Q: How does a minibinder grip a helical surface crowded with arginines and lysines, with a small hydrophobic patch among them? The target is small ribosomal subunit protein bS20 from Planctomycetota.

Target: MAHTKSALKRHRQSEKRNLRNRIAKSSVKSQIKKTLAAIEAGDLAMAKEAFRLATQQLDKAAKNRTIHPNEASRRKSRIARRIAALKK

Starting binder: GREELIEKIEEIFDEFMEFYYEVKEFKNLSEEEKEILYEEFLEEEFKKVFGGVMNTVEILLAVDTFLDLIDQYLEGELSKEEVIEEFVDDILD

Folding the sequences together gives this model.
């Protein structure tokens, strides 16, 4: 009974945080998608510029704790590796 | 619809976790090499499920999203059900 009310409050607050995280991640997702599209097109200059913008958004999201800093690091590392592969 | 997609993603989750723990035991691979195997596994699985509706860019984005959710799962921040539901929501968004 009392635990049930507390569980419902925690659930609603978890859903609110999840929604906020998804909204904030939507902007990052869009910029990462632009970066991946530039990589797939073989446009190194555009890929580097798009990656710079994605890095700014990832770093801001990590600073604000919208995403975990480890997530920002992992996403940047994967993109950087794919851009490096373009230069080959 | 959504329920069928959830079932497919749950199967991929289970198969990926088995693969993940198998690859984690390889001592002759660097962490970067292991990461590439994880990405290739998921790219192949998502091509099977989404290849008719997603292009290469969308599949790669889905792989990255799934791996981030897996990391949250491994850190104890998300349950298996939450990973699957959040991934499906992302795909359908």
């Amino acid at each position: 009974m009392a635990h049930t009310k507390s569980a419902l409050k925690r659930h609603r607050q978890s859903e609110k945080r999840n929604l906020r995280n998804r909204i904030a991640k939507s902007s990052v997702k869009s910029q990462i998608k632009k970066t991946l599209a530039a990589i797939e097109a073989g446009d190194l200059a555009m890929a580097k510029e798009a990656f710079r913008l994605a890095t700014q958004q990832l770093d801001k999201a990590a600073k604000n704790r919208t995403i975990h800093p480890n997530e920002a690091s992992r996403r940047k590392s994967r993109i950087a590796r794919r851009i490096a592969a373009l230069k080959k | 619809g959504r329920e069928e997609l959830i079932e497919k993603i749950e199967e991929i989750f289970d198969e990926f976790m088995e693969f993940y723990y198998e690859v984690k035991e390889f001592k002759n691979l660097s962490e970067e090499e292991k990461e590439i195997l994880y990405e290739e596994f998921l790219e192949e699985e998502f091509k099977k499920v989404f290849g008719g509706v997603m292009n290469t860019v969308e599949i790669l984005l889905a792989v990255d999203t799934f791996l981030d959710l897996i990391d949250q799962y491994l850190e104890g921040e998300l349950s298996k059900e939450e990973v699957i539901e959040e991934f499906v929501d992302d795909i359908l968004d």

A: It has to compensate charged groups for the water they lose on burial while fitting the patch. All structures and outcomes here are computed, not measured. Each mutant is built on the best binder so far, the incumbent, and compared with it.

Q: In the binder, Glu35 forms a salt bridge with target Arg78, and Leu67 rests against that arginine. Would you keep p.Glu35Gln with p.Leu67Phe?

A: Drop them; predicted binding suffers. Gln35 lies against target Arg74, while Phe67 only grazes Glu71, Arg74 and Arg78. Either mutation could be responsible.

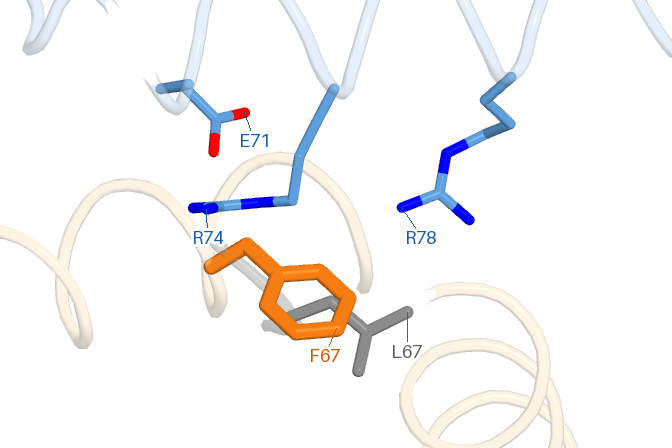
p.Leu67Phe near target Glu71, Arg74 and Arg78, with the old side chain gray, the new one orange and target residues blue. Each close-up shows one of several predicted models, with close polar atoms joined by dashes; the discussion ignores those that don't recur across predictions.

Q: Asp68 touches target Glu71, a like charge. Does p.Asp68Arg gain or lose affinity?

A: It loses a great deal of predicted affinity, and no reliable pose emerges. Repulsion from nearby target Arg74 and Arg75 probably outweighs any attraction to Glu71.

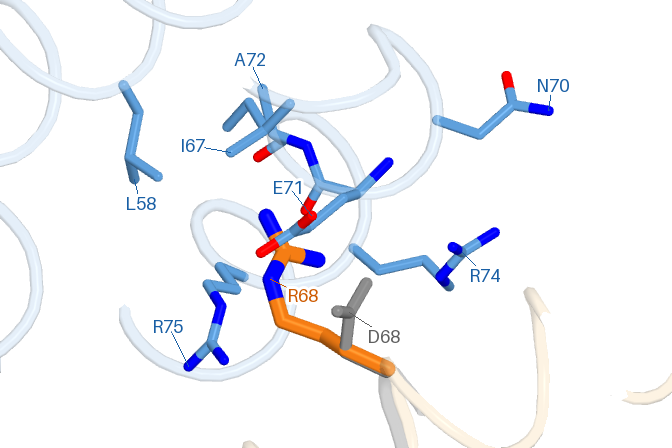
p.Asp68Arg overlaid on the incumbent's pose, near target Glu71, Arg74 and Arg75.

Q: Glu35 pairs with target Arg78, and loop residue Glu77 brushes target His68. Is binding worse or better with p.Glu35Asn and p.Glu77His?

A: Worse, most likely. Asn35 finds no steady partner and His77 still only brushes the target. Removing acids may weaken attraction to this basic surface.

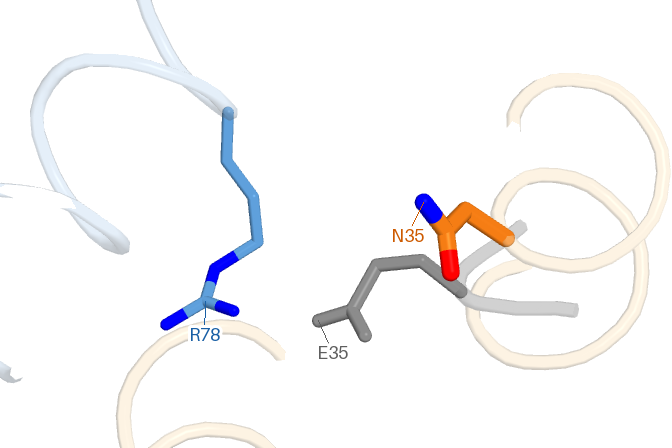
p.Glu35Asn beside target Arg78.

Q: Ile36 touches target Arg81, Val57 meets target Leu36, Ala37 and Glu40, and Asp64 bridges to target Arg82. How do p.Ile36Met, p.Val57Glu and p.Asp64Glu fare together?

A: They probably fall far below the incumbent, with no dependable pose. Glu57 would put charge on the hydrophobic patch beside another acid, but its effect isn't isolated.

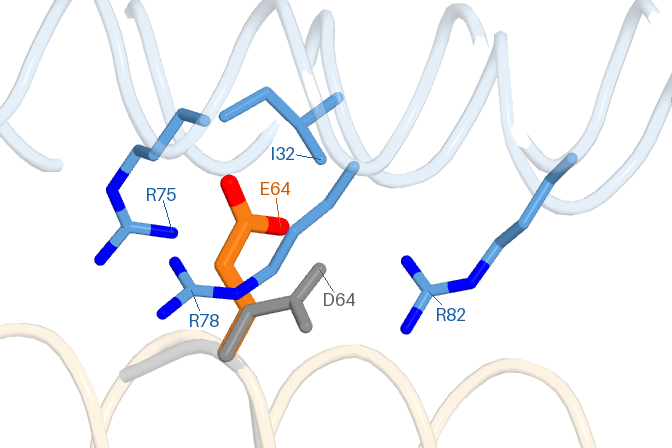
p.Asp64Glu overlaid on the incumbent's pose, near target Arg75, Arg78 and Arg82.

Q: Leu67 leans on target Arg78. Keep or drop p.Leu67Gln?

A: Drop it; modelled binding weakens. Gln67 hydrogen-bonds to Arg78 and touches target Arg74, but binder Glu58 and Asp64 lose their salt bridges. Leucine may seat the helix better against the arginine's nonpolar stem.

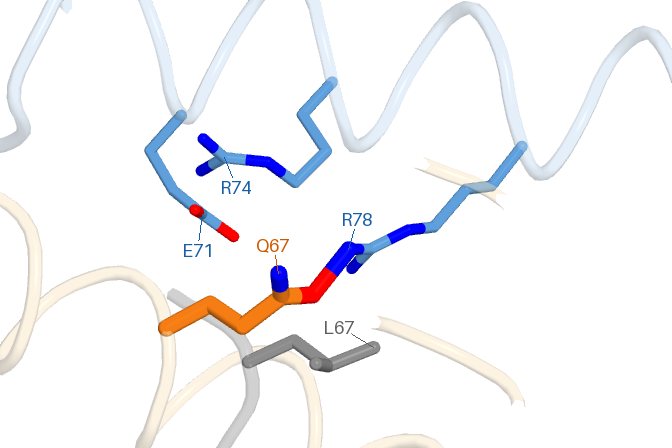
p.Leu67Gln among target Glu71, Arg74 and Arg78.

Q: Leu37 has no steady contact, Leu61 covers target Lys29 and Ile32, and Asp90 forms a salt bridge and backbone hydrogen bond with that lysine. What happens to affinity with p.Leu37Ala, p.Leu61Asn and p.Asp90Arg?

A: Predicted affinity falls steeply, leaving the pose uncertain. Lost hydrophobic cover, reversed charge or a loosened binder core could each contribute.

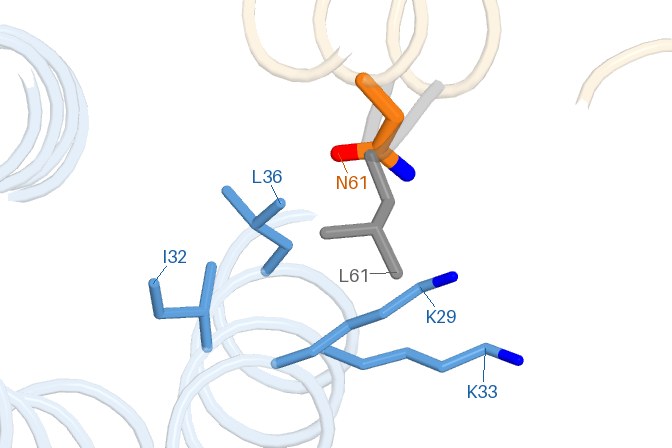
p.Leu61Asn near target Lys29, Ile32, Lys33 and Leu36.

Q: Asp64 pairs with target Arg82. Is p.Asp64Glu alone better or worse?

A: Worse, by prediction. Glu64 bridges to target Arg78 instead and touches Arg75, while binder Glu58 loses target Lys33. The charge is unchanged, so the extra length probably fits poorly.

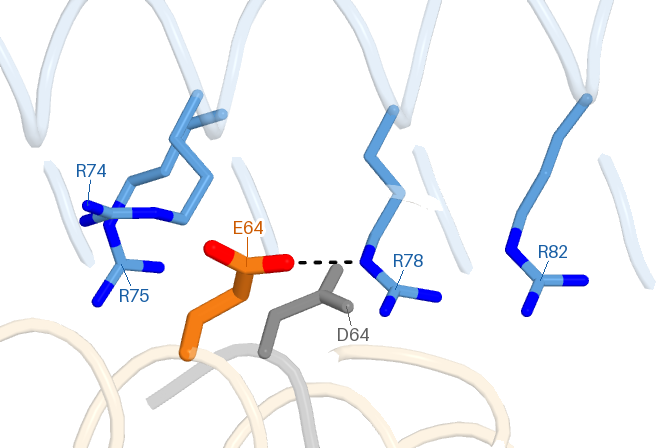
p.Asp64Glu among target Arg74, Arg75, Arg78 and Arg82.

Q: Glu35 bridges to target Arg78, and Leu61 sits on target Lys29 and Ile32. How do you rate p.Glu35Asp with p.Leu61Phe?

A: This mutant probably outperforms the incumbent and replaces it. Asp35 has no steady contact, but Phe61 extends its reach to target Lys33, Leu36 and Arg75. Broader packing is a plausible cause, though neither mutation appears alone.

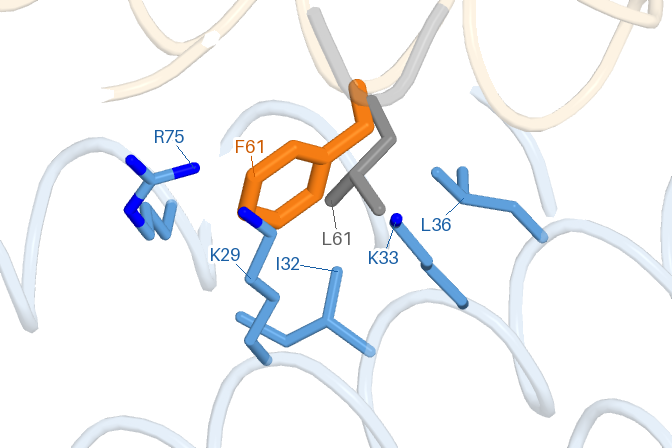
p.Leu61Phe against target Lys29, Ile32, Lys33, Leu36 and Arg75.

Q: Glu39 pairs with target Arg78, Arg81 and Arg82, Val49 has no steady contact, and Asp71 now pairs with target Arg74 and Arg78. Would you keep p.Glu39Trp, p.Val49Ala and p.Asp71Glu?

A: Keep them; predicted binding improves, making this the incumbent. Trp39 lies on Arg82, Glu71 bridges to Arg78 and Arg81, and binder Asp35 picks up Arg81. Ala49 makes no steady contact. Aromatic rings suit arginine's flat, charged end, but the credit can't be divided.

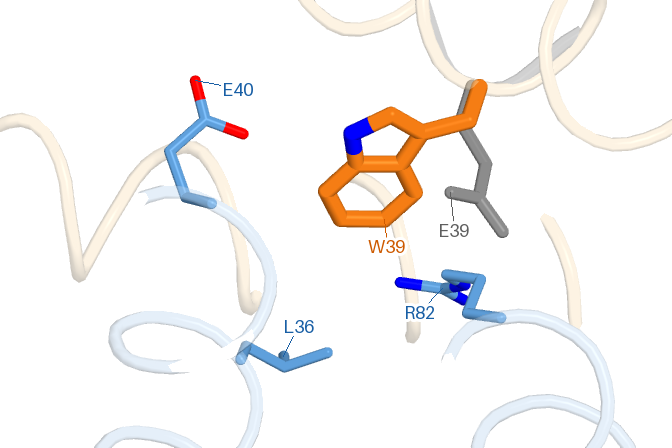
p.Glu39Trp near target Leu36, Glu40 and Arg82, with the earlier binder overlaid on the mutant's pose.

Q: Leu60 contacts target Leu36 and Glu40. Asp64 now bridges to target Arg75 and Arg78, with a backbone hydrogen bond to the latter. Do p.Leu60Val and p.Asp64Gln gain or lose affinity?

A: They lose heavily in computed affinity, and no convincing pose remains. Shorter hydrophobic reach, lost charge or both may explain it.

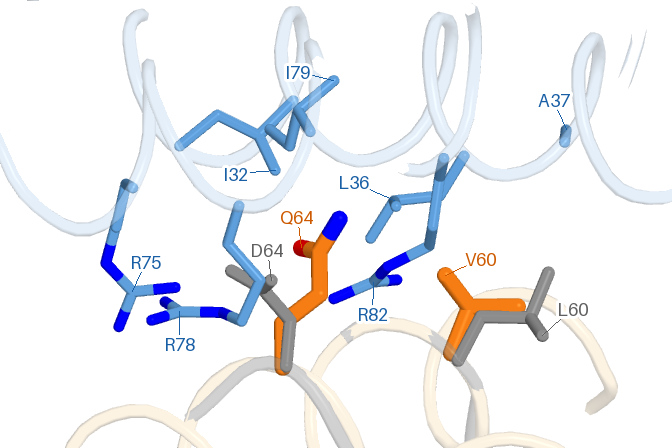
p.Leu60Val and p.Asp64Gln overlaid on the incumbent's pose, near target Leu36, Arg75 and Arg78.

Q: Asp64 holds target Arg75 and Arg78. Does p.Asp64Ser help or hurt?

A: Most likely it hurts badly; the binder finds no reliable placement. Serine is small and polar, but presumably cannot replace a carboxylate between arginines.

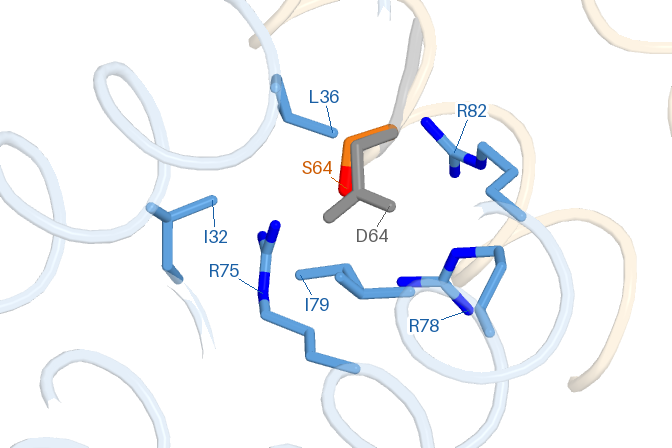
p.Asp64Ser overlaid on the incumbent's pose, near target Arg75, Arg78 and Ile79.

Q: Asp68 now pairs with target Arg74 and Arg78, still close to target Glu71. How does p.Asp68Glu compare?

A: It probably beats the incumbent, and takes over. Glu68 keeps those salt bridges and adds packing against target Glu71 and Arg75. Extra reach with the same charge seems useful here, despite the neighbouring acid.

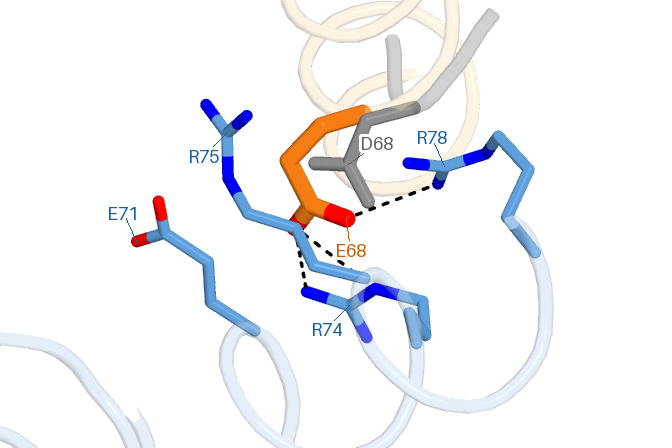
p.Asp68Glu among target Glu71, Arg74, Arg75 and Arg78.

Q: Asp64 still links target Arg75 and Arg78. Keep or drop p.Asp64Leu?

A: Drop it; predicted binding suffers severely, with no trustworthy pose. Leucine resembles aspartate in shape but lacks its charge. Alongside the other substitutions here, this suggests that both charge and short length matter.

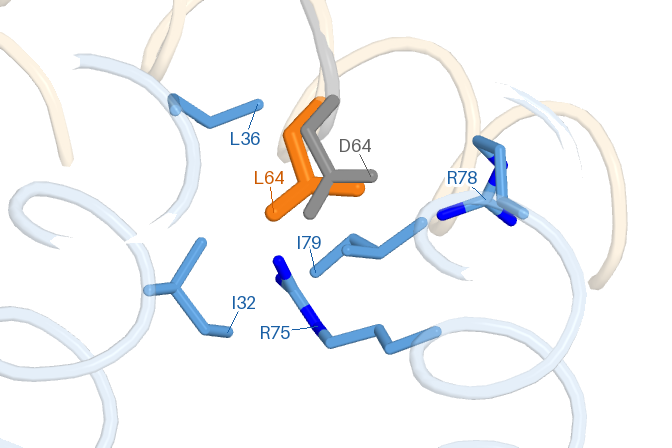
p.Asp64Leu overlaid on the incumbent's pose, near target Ile32, Arg75 and Arg78.

Q: Ile36 no longer has a steady target contact. Does p.Ile36Glu raise or lower affinity?

A: It sharply lowers expected affinity, and the pose is unresolved. Contacts don't explain this; the isoleucine may support the binder's own fold.

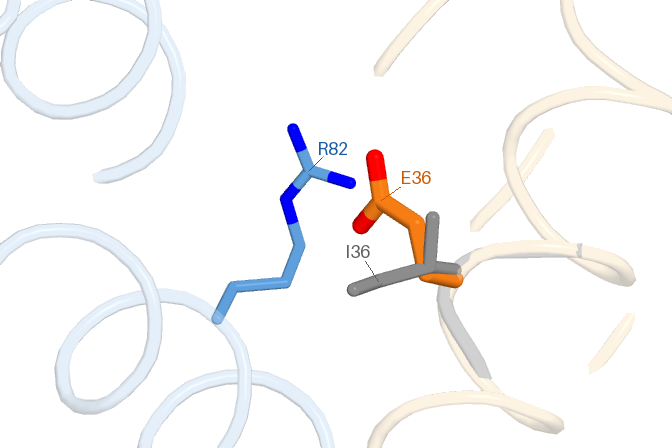
p.Ile36Glu overlaid on the incumbent's pose, near target Arg82.

Q: Trp39 rests on target Arg78 and Arg82, while Asp90 and Asp93 have no steady contacts. Better or worse with p.Trp39Glu, p.Asp90Arg and p.Asp93Asn?

A: Much worse, most likely, without a settled pose. The binder's tail becomes less negative, which could oppose a basic target, but the ring goes too.

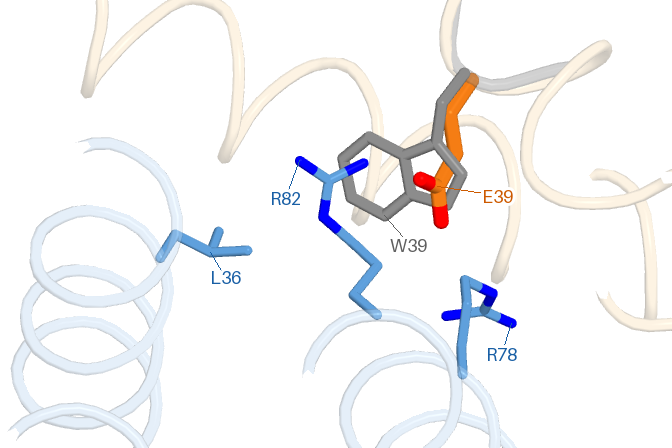
p.Trp39Glu overlaid on the incumbent's pose, near target Leu36, Arg78 and Arg82.

Q: Trp39 covers those same arginines, and Gln72 skims target Glu71 and Arg74. Evaluate p.Trp39Glu with p.Gln72Leu.

A: It probably matches the incumbent, which stays. Glu39 bridges to target Arg78, Arg81 and Arg82, and Leu72 has no steady contact. Salt bridges can apparently replace the ring, pointing to the tail mutations in the previous mutant's loss.

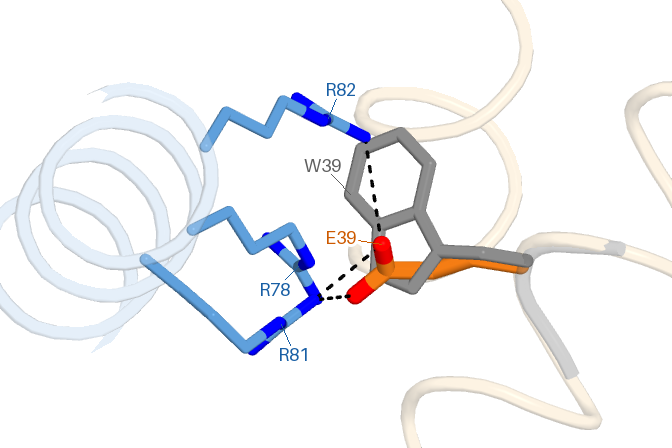
p.Trp39Glu near target Arg78, Arg81 and Arg82, with the earlier binder overlaid on the mutant's pose.

Q: Thr56 touches target Glu40. Would you keep p.Thr56Arg?

A: Either way; predicted binding hardly shifts, so the incumbent stands. Arg56 gains a salt bridge to Glu40, while binder Glu77 loses its own to target Arg74. The changes may cancel.

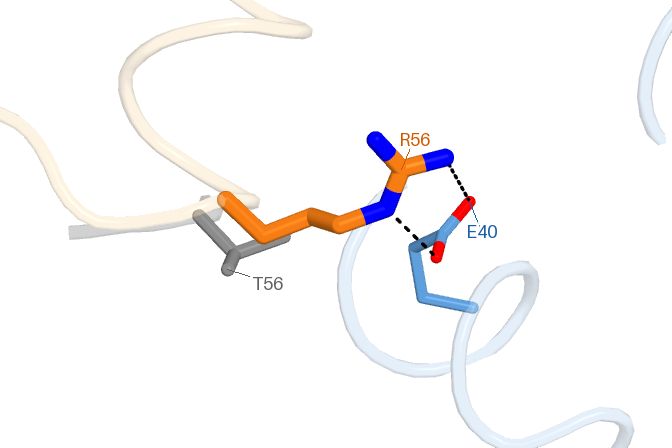
p.Thr56Arg beside target Glu40.

Q: Leu60 lies against target Leu36 and Glu40. Does p.Leu60Thr gain or lose affinity?

A: It loses predicted affinity. Thr60 reaches only Leu36, and although binder Asp90 regains target Lys29, binder Glu77 loses target Arg74. A shorter, more polar residue probably covers the patch less well.

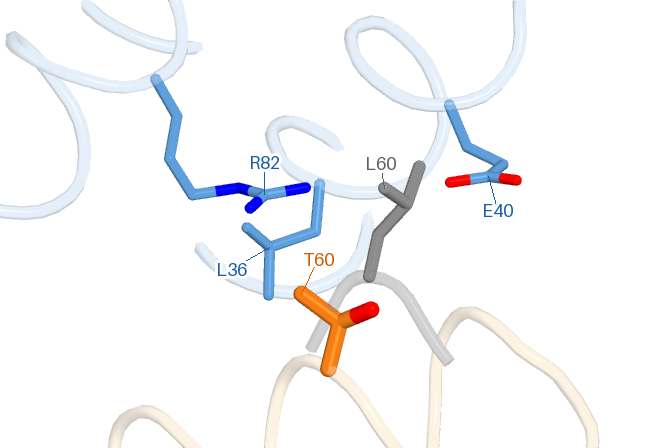
p.Leu60Thr near target Leu36, Glu40 and Arg82.

Q: Which design is best overall?

A: The one carrying p.Glu35Asp, p.Glu39Trp, p.Val49Ala, p.Leu61Phe, p.Asp68Glu and p.Asp71Glu. It is predicted to bind far better than the start, with a confidently modelled interface.

Final binder: GREELIEKIEEIFDEFMEFYYEVKEFKNLSEEEKDILYWEFLEEEFKKAFGGVMNTVEILFAVDTFLELIEQYLEGELSKEEVIEEFVDDILD

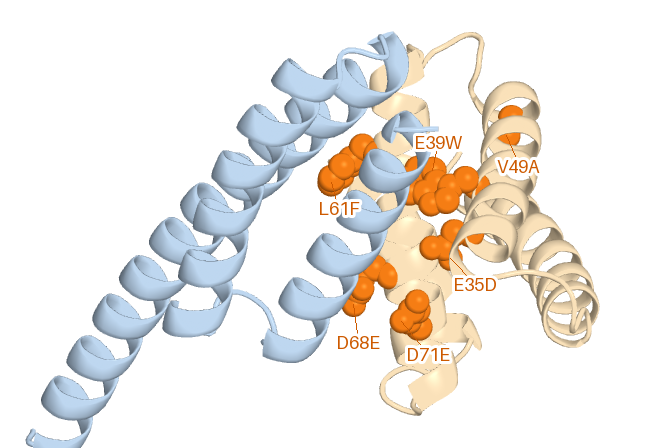
The final complex, target pale blue and binder pale orange, with side chains that differ from the start as orange spheres.

Q: What does this target want from a binder?

A: The predictions favor hydrophobic packing beside well-placed acids. Binder Val57, Leu60 and Phe61 cover the patch around target Ile32, Leu36 and Ala37, and Leu67 rests on target Arg78. Length matters among the acids: short Asp64 suits target Arg75 and Arg78, while longer Glu68 suits Arg74 and Arg78. Binder Asp35, Glu43 and Glu77 pair with target Arg81, Arg82 and Arg74, respectively. Position 39 appears to accept tryptophan or glutamate, and 56 threonine or arginine.

The predictions argue against replacing binder Asp64, putting positive charge at 68, shrinking Leu60, or making 36 acidic or 67 polar. Less certainly, they discourage stripping acids from the binder's tail.